Interviewer: The target is the DUF4242 domain-containing protein from Rhodobacterales.

Target sequence: MDLYIIRRHGIWSNEDELAATNEKSLQVGQEMQDRLRWIRSYAVTEEDGRIGSVCIYEASDREAIREHGQRIGAPSEDVRRAFGTAVKREDPEPVTAV

Starting antibody Fv: VH: EVQLVESGGGLVKPGGSLKLSCTASGFTFSKYIMSWVRQTPEKRLEWVAFINSKGNITYYPDTVKGRFTISRDNAENTLYLQMSSLKSEDTAIYYCARHVKAAMEYWGLGTTLTVSS VL: DIQMTQSPSSLSASLGGRVTITCKASQDIYMQLAWYQHKPGKGPRLLIHYASILQPGIPSRFSGSGSGRDYSFSISNLEPEDVATYYCLQGRLPESFGAGTKLELK

Computed backbone of the complex, before any changes:
Amino acid sequence: MDLYIIRRHGIWSNEDELAATNEKSLQVGQEMQDRLRWIRSYAVTEEDGRIGSVCIYEASDREAIREHGQRIGAPSEDVRRAFGTAVKREDPEPVTAV
Amino acid sequence: EVQLVESGGGLVKPGGSLKLSCTASGFTFSKYIMSWVRQTPEKRLEWVAFINSKGNITYYPDTVKGRFTISRDNAENTLYLQMSSLKSEDTAIYYCARHVKAAMEYWGLGTTLTVSS
Amino acid sequence: DIQMTQSPSSLSASLGGRVTITCKASQDIYMQLAWYQHKPGKGPRLLIHYASILQPGIPSRFSGSGSGRDYSFSISNLEPEDVATYYCLQGRLPESFGAGTKLELK
Repeated sequence: MDLYIIRRHGIWSNEDELAATNEKSLQVGQEMQDRLRWIRSYAVTEEDGRIGSVCIYEASDREAIREHGQRIGAPSEDVRRAFGTAVKREDPEPVTAV
Repeated sequence: EVQLVESGGGLVKPGGSLKLSCTASGFTFSKYIMSWVRQTPEKRLEWVAFINSKGNITYYPDTVKGRFTISRDNAENTLYLQMSSLKSEDTAIYYCARHVKAAMEYWGLGTTLTVSS
Repeated sequence: DIQMTQSPSSLSASLGGRVTITCKASQDIYMQLAWYQHKPGKGPRLLIHYASILQPGIPSRFSGSGSGRDYSFSISNLEPEDVATYYCLQGRLPESFGAGTKLELK
């Protein structure tokens, strides 16, 4: 399996929409666990105040990423395979919505 | 049920001012991005103002920038459009719209502004 | 600013047929593209958002596709209720609509 980076641009208008997508992502990820694994996501505020993301997945191929995106209602054409990883230190404590 | 009700339209002379209101119900208004969109007499749709859920980020097209101000009162579930220096090309039906994801899902029925001598 | 070129400006098609409408953006809009149906005396109705995602309650005979600058919208198995004007909207600020496509039945 390879590491993939998925960028979504301003796809959510608010945190409730993001939370609903994250719930669906966990459910669909469970159903697809032999083809992909959710590693980490960063929720970002776009210039207009909308919410986008940078997601890190381990997946068998790009098609698994596309299928997952379609099933969770958050498709993206900006999907890149990582060719290498450098780690200086662990991420800080995650920011989580309750 | 989600409802958006625009009001405040009317007949105004060129150079005049008018304030539109949009009263929201059936959802938590303070969580949603809102916009004003207008339909011209030529049946074109034009986006005219955007405001984020907190009210601290706004955007306008160049055609209205400096003349129109979008604002919101989250305690009163109301969206506003203050219009000044009105021109004949501002004549339109003005819609209030709620953003869902990357789109405007719910729209009001509109309020009509006519700018004429 | 992003201009949207919507084609064609009008269509005439038969019941049960299929039509396709296109929108081309002047630059990449990252799939932030919606399709609306507008009938006289009503507010616009959202059909498709984020290029291809069908709104709840919209029949599957409506579809959308595309990425980058080029987007398509299709209606299959045309019904009398589909007589309307259709608009695309790109969602990158400042937002902008296509000029519209008036659909009529023969």

Designer: The structures are models, so every effect on binding is a prediction, not a measurement.

Interviewer: Numbering sequentially along each chain, with H: for heavy, L: for light and target residues unprefixed, what does H:Y32L with L:S52P do?

Designer: H:Y32 only grazes N14, and L:S52 grazes Q70. Computed binding is essentially unchanged. The leucine stays marginal, the proline rests on P75, and H:A102 gains contacts with I11 and S13, but the starting design remains the parent.

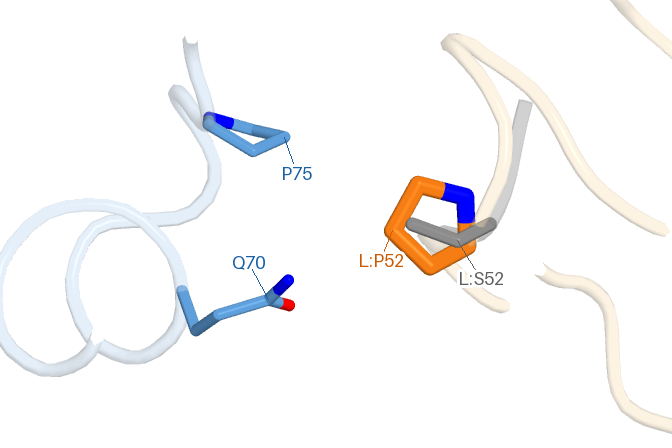
L:S52P is shown near Q70 and P75, with the old side chain gray, the new one orange and target residues blue. Here and below, any dashes link polar atoms that lie close in one sampled model; the description keeps to bonds found in a majority of the models.

Interviewer: And L:S52Q, at that same serine beside Q70?

Designer: It scores level with the parent. Glutamine hydrogen-bonds to Q70 and lies against P75, so extra contacts here do not necessarily pay.

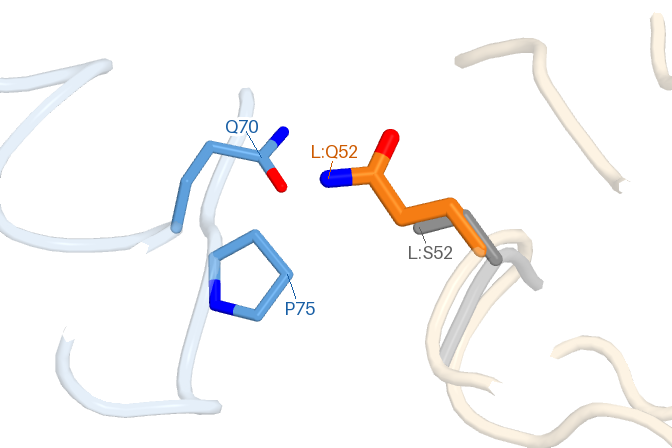
L:S52Q is shown with target Q70 and P75.

Interviewer: What about L:G91Y?

Designer: This CDR-L3 glycine hydrogen-bonds to R50 through its backbone. The mutant is a poorer predicted binder, and its placement on the target is uncertain. There may be no room for a ring beside R50.

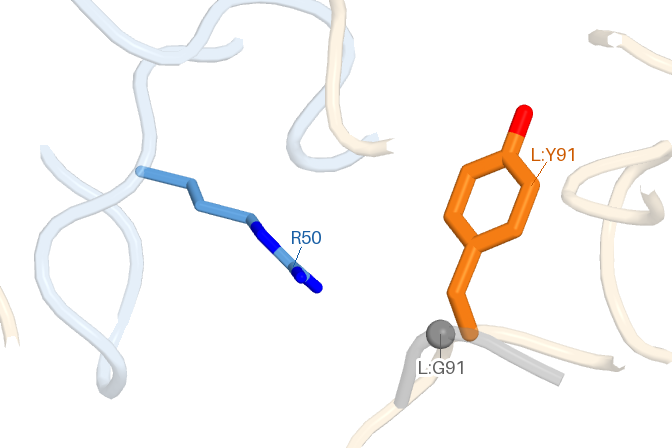
L:G91Y is shown with target R50.

Interviewer: How does H:K101L fare with L:I53L?

Designer: The backbone of H:K101, in CDR-H3, bonds to S13 and E17, while L:I53, in CDR-L2, lies against G73 and P75. The predicted loss is large. No reliable binding arrangement emerges, so I cannot trace it to either leucine.

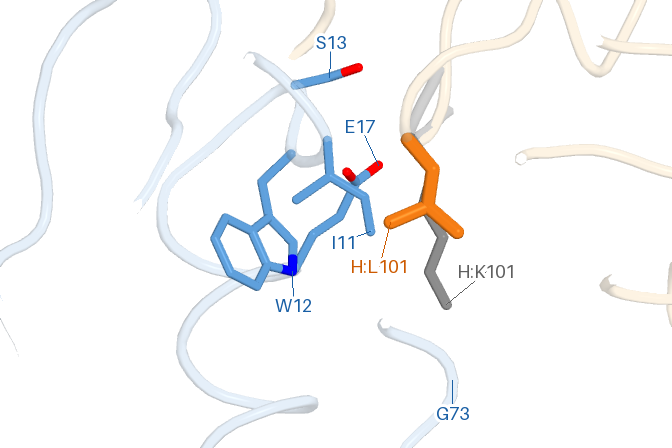
H:K101L is shown with target I11, W12, S13 and E17.

Interviewer: What happens with H:A102D and L:Y50F?

Designer: H:A102 brushes G10 and I11, and L:Y50 sits on I11 and P75. Computed binding goes down. Phenylalanine keeps those contacts and adds A74, aspartate hardly reaches I11, and H:H99 loses its hydrogen bond to R50. A charge beside greasy I11 may be costly, though the two effects are not separated.

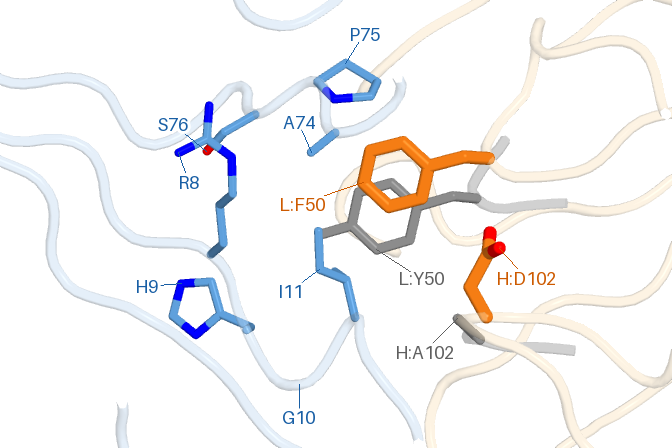
L:Y50F and H:A102D are shown with target G10, I11, A74 and P75.

Interviewer: And H:V100F with H:K101M?

Designer: The valine just skims S13 and E17, where the lysine makes its backbone bonds. This mutant scores above the parent and replaces it. Phenylalanine presses on E17, while methionine keeps the backbone bonds and packs against I11, W12 and E17. A flexible, uncharged chain plausibly fits that partly hydrophobic patch, perhaps better than branched leucine, but the credit belongs to the pair.

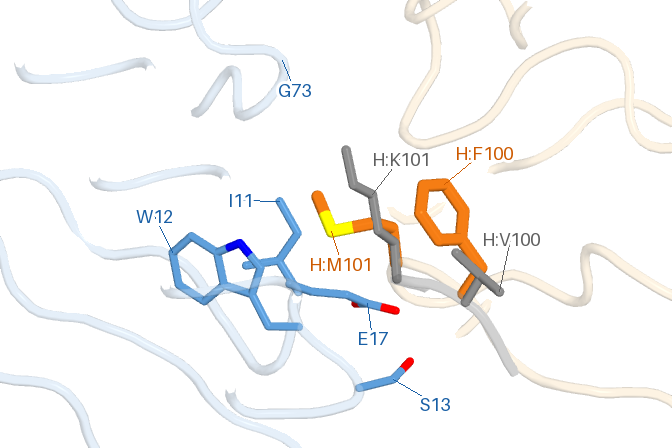
H:K101M and H:V100F are shown with target I11, W12, S13 and E17.

Interviewer: On that parent, what do H:Y59Q and L:Y50F do?

Designer: H:Y59, in CDR-H2, rests on D48. L:Y50 covers I11, A74 and P75, and bonds to the P75 backbone. The mutant scores far below the parent, with no dependable docking position. One change removes a ring and the other a hydroxyl, and either could matter.

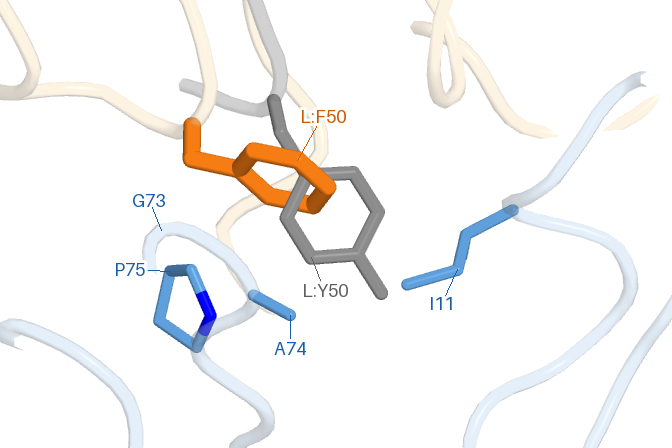
L:Y50F is shown with target I11, A74 and P75.

Interviewer: What about L:M31L?

Designer: This CDR-L1 methionine lies along P75, S76 and E77. The result is a predicted loss. Leucine touches the same residues, but framework residue L:S67 loses its hydrogen bond and packing with E77. Branching may fit this stretch less well.

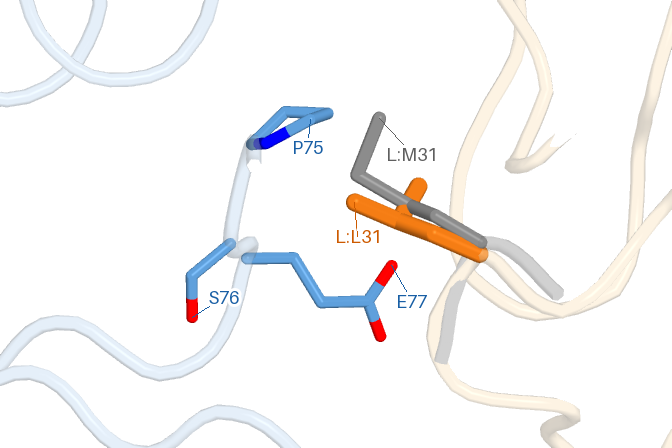
L:M31L is shown with target P75, S76 and E77.

Interviewer: And H:Y59L alone?

Designer: It replaces the ring resting on D48, and computed binding drops sharply. Leucine scarcely reaches D48, and the backbone bond between H:A102 and I11 disappears. The tyrosine seems to provide reach and a flat surface that hydrophobicity alone cannot replace.

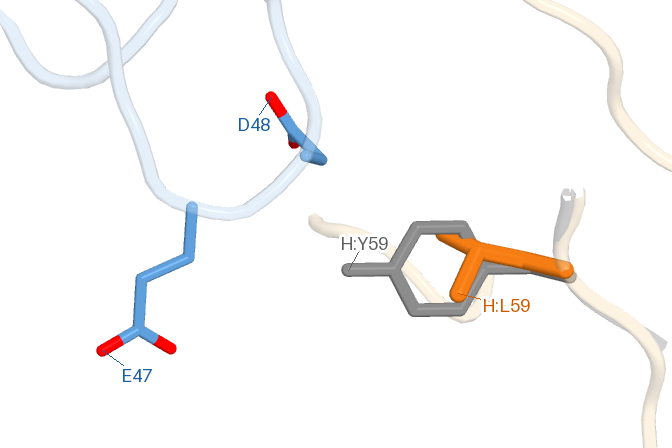
H:Y59L is shown with target E47 and D48.

Interviewer: How do L:Y50V and L:I53T compare?

Designer: The tyrosine spans I11, A74 and P75, and the isoleucine meets G73 and P75. The mutant scores about the same as the parent. Valine retains only P75 and threonine grazes G73, while L:Q32 now packs on I11, which may compensate.

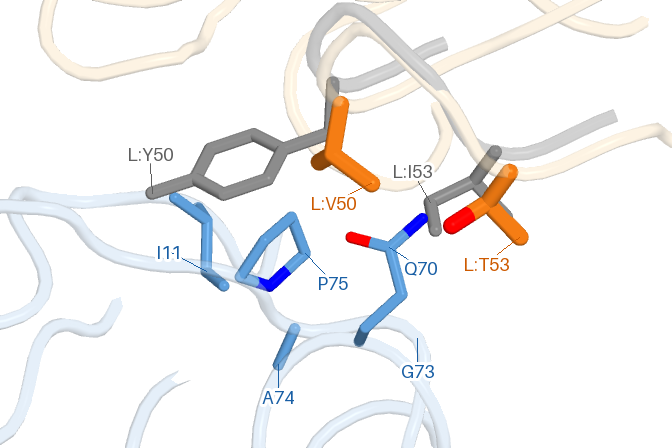
L:Y50V and L:I53T are shown with target I11, G73, A74 and P75.

Interviewer: What does L:Y30S do?

Designer: It removes a CDR-L1 ring that leans on H9. Predicted binding hardly moves. Serine leaves H9 and just brushes E77, so that ring contact looks dispensable.

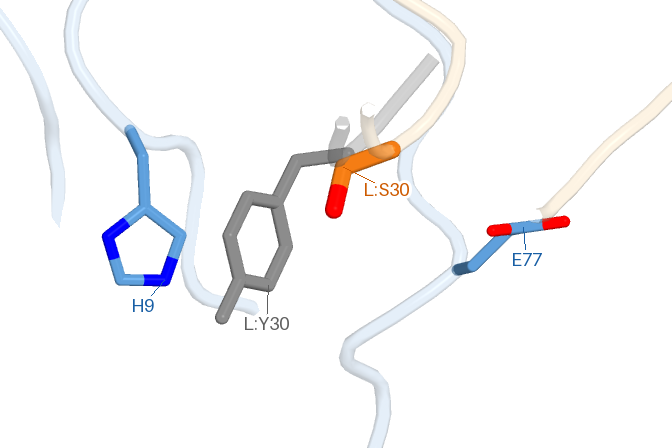
L:Y30S is shown with target H9 and E77.

Interviewer: And H:Y59N with L:Q32Y?

Designer: H:Y59 packs against D48, and L:Q32 bonds to the H9 backbone. This is a much poorer predicted binder. Asparagine makes no lasting contact. The new tyrosine keeps the backbone bond and packs on H9, but L:Y30 loses H9 and L:M31 loses P75. Removing H:Y59 could be explanation enough, given H:Y59L, although crowding by L:Y32 may contribute.

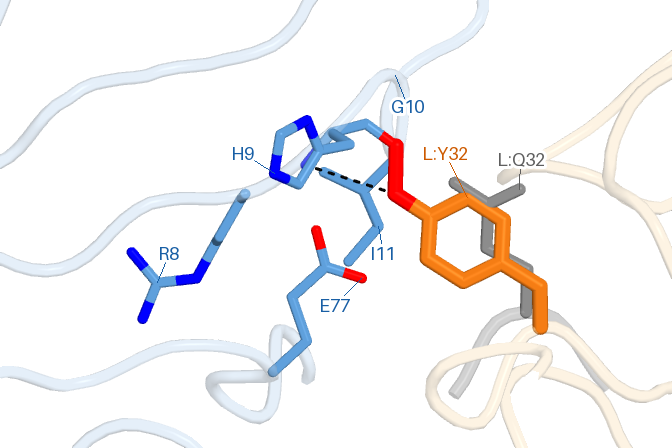
L:Q32Y is shown with target H9, G10 and I11.

Interviewer: What about L:I53L by itself?

Designer: The isoleucine sits against G73 and P75. There is no appreciable predicted change, and leucine keeps both contacts. That points to H:K101L as the likelier cause of the loss when they were paired, though the parent was different.

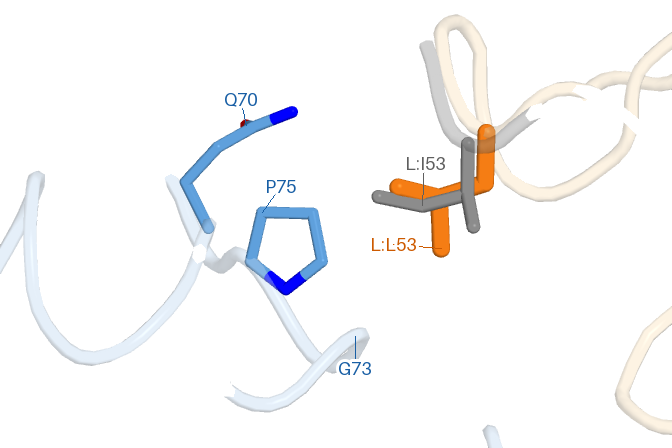
L:I53L is shown with target Q70, G73 and P75.

Interviewer: And L:Q32H with L:I53V?

Designer: The glutamine holds the H9 backbone, and the isoleucine touches G73 and P75. Computed binding goes up, making this the new parent. Histidine keeps the hydrogen bond and adds packing on G10, while valine retains both contacts. E77 trades L:S67 for L:Y30 and L:Y50. A compact polar ring may suit this loop, but neither mutation is isolated.

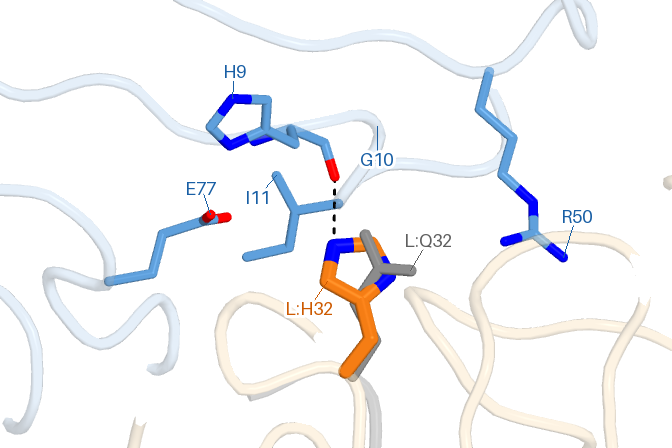
L:Q32H is shown with target H9, G10 and I11.

Interviewer: What do L:Y30F and L:Y50Q do from there?

Designer: L:Y30 now touches H9 and E77. L:Y50 covers I11, A74, P75 and E77, hydrogen-bonding to the last. The mutant ties with the parent, more or less. Phenylalanine adds D78, and glutamine keeps only I11 and P75. Neither tyrosine hydroxyl appears essential.

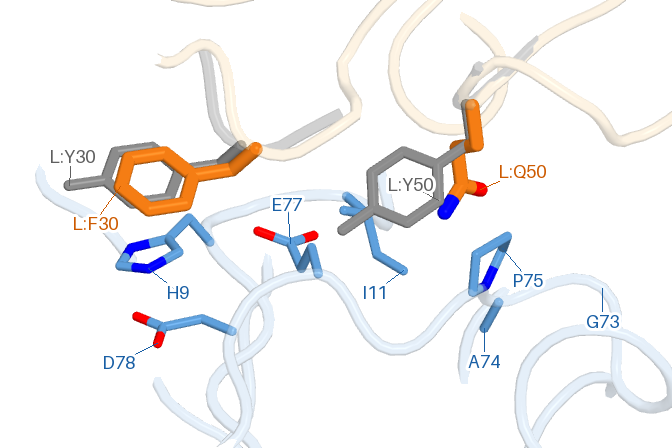
L:Y50Q and L:Y30F are shown with target H9, I11, P75, E77 and D78.

Interviewer: How about H:F50S with L:Y50G?

Designer: H:F50 only skims D48 and R50, while L:Y50 has that broad footprint from I11 to E77. The mutant scores below the parent. Serine has no stable contact, glycine barely reaches P75, and H:I57 loses D48. H:F50 may support its neighbors, or glycine may loosen CDR-L2.

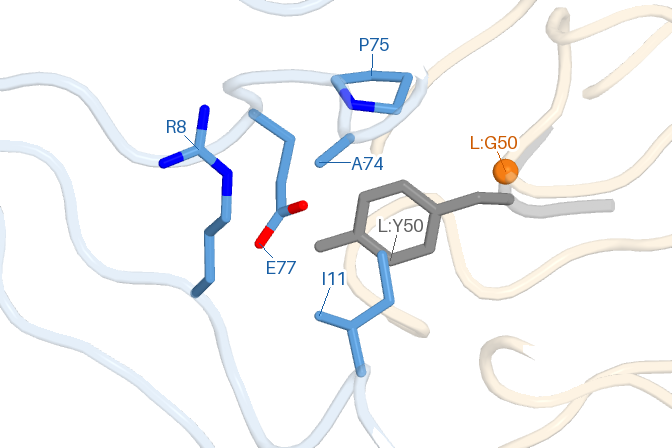
L:Y50G is shown with target I11, A74, P75 and E77.

Interviewer: And L:Y50A?

Designer: It removes the same ring from I11, A74, P75 and E77. This is a better predicted binder and becomes the parent. Alanine packs only on P75, while L:H32 gains I11 and L:M31 regains S76. The gain comes despite L:D28 approaching the like-charged E77. A methyl group may let neighbors settle while still touching P75, though contacts alone do not explain why valine and glutamine, each in a pair, brought no gain.

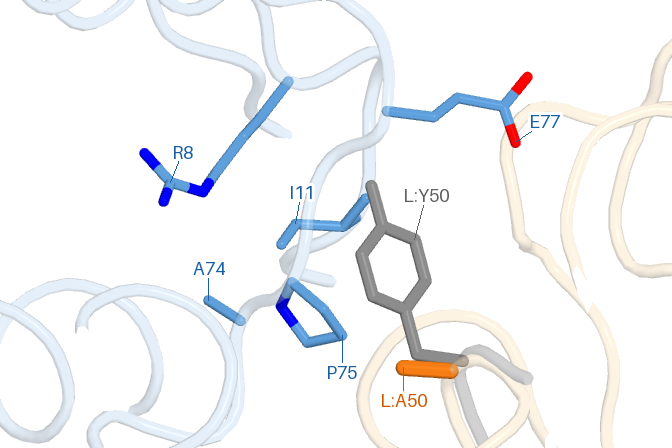
L:Y50A is shown with target I11, A74, P75 and E77.

Interviewer: Which design is best overall?

Designer: That one, carrying H:V100F, H:K101M, L:Q32H, L:I53V and L:Y50A. Its predicted binding is far above the starting design's, and its interface is modeled with confidence.

Final sequence: VH: EVQLVESGGGLVKPGGSLKLSCTASGFTFSKYIMSWVRQTPEKRLEWVAFINSKGNITYYPDTVKGRFTISRDNAENTLYLQMSSLKSEDTAIYYCARHFMAAMEYWGLGTTLTVSS VL: DIQMTQSPSSLSASLGGRVTITCKASQDIYMHLAWYQHKPGKGPRLLIHAASVLQPGIPSRFSGSGSGRDYSFSISNLEPEDVATYYCLQGRLPESFGAGTKLELK

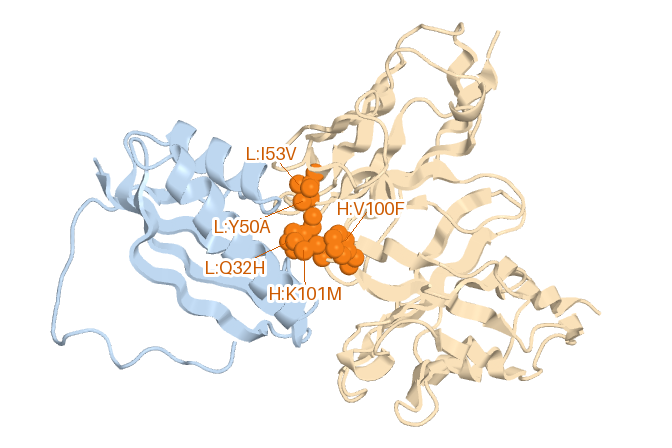
The final complex is shown with the target pale blue, the binder pale orange and the changed side chains as orange spheres.

Interviewer: What does this target want from a binder?

Designer: Around the target's H9 to E17, the predictions favor backbone hydrogen bonds backed by close packing: methionine at H:101, introduced with H:F100, alanine at H:102, and a compact polar ring at L:32. At D48 they favor tyrosine at H:59, since every mutant replacing it scores far lower. Beside R50 they favor keeping glycine at L:91. The modeled salt bridges from L:E95 to R50 and H:K31 to D16 persist, though neither is probed by mutation.

Around P75, they favor alanine at L:50, a modest aliphatic side chain at L:53 and unbranched methionine at L:31. L:30 and L:52 look tolerant. They disfavor a ring at L:91, leucine at L:31 and probably H:101, and, on evidence from pairs only, aspartate at H:102 or stripping down H:F50 and L:Y50 together.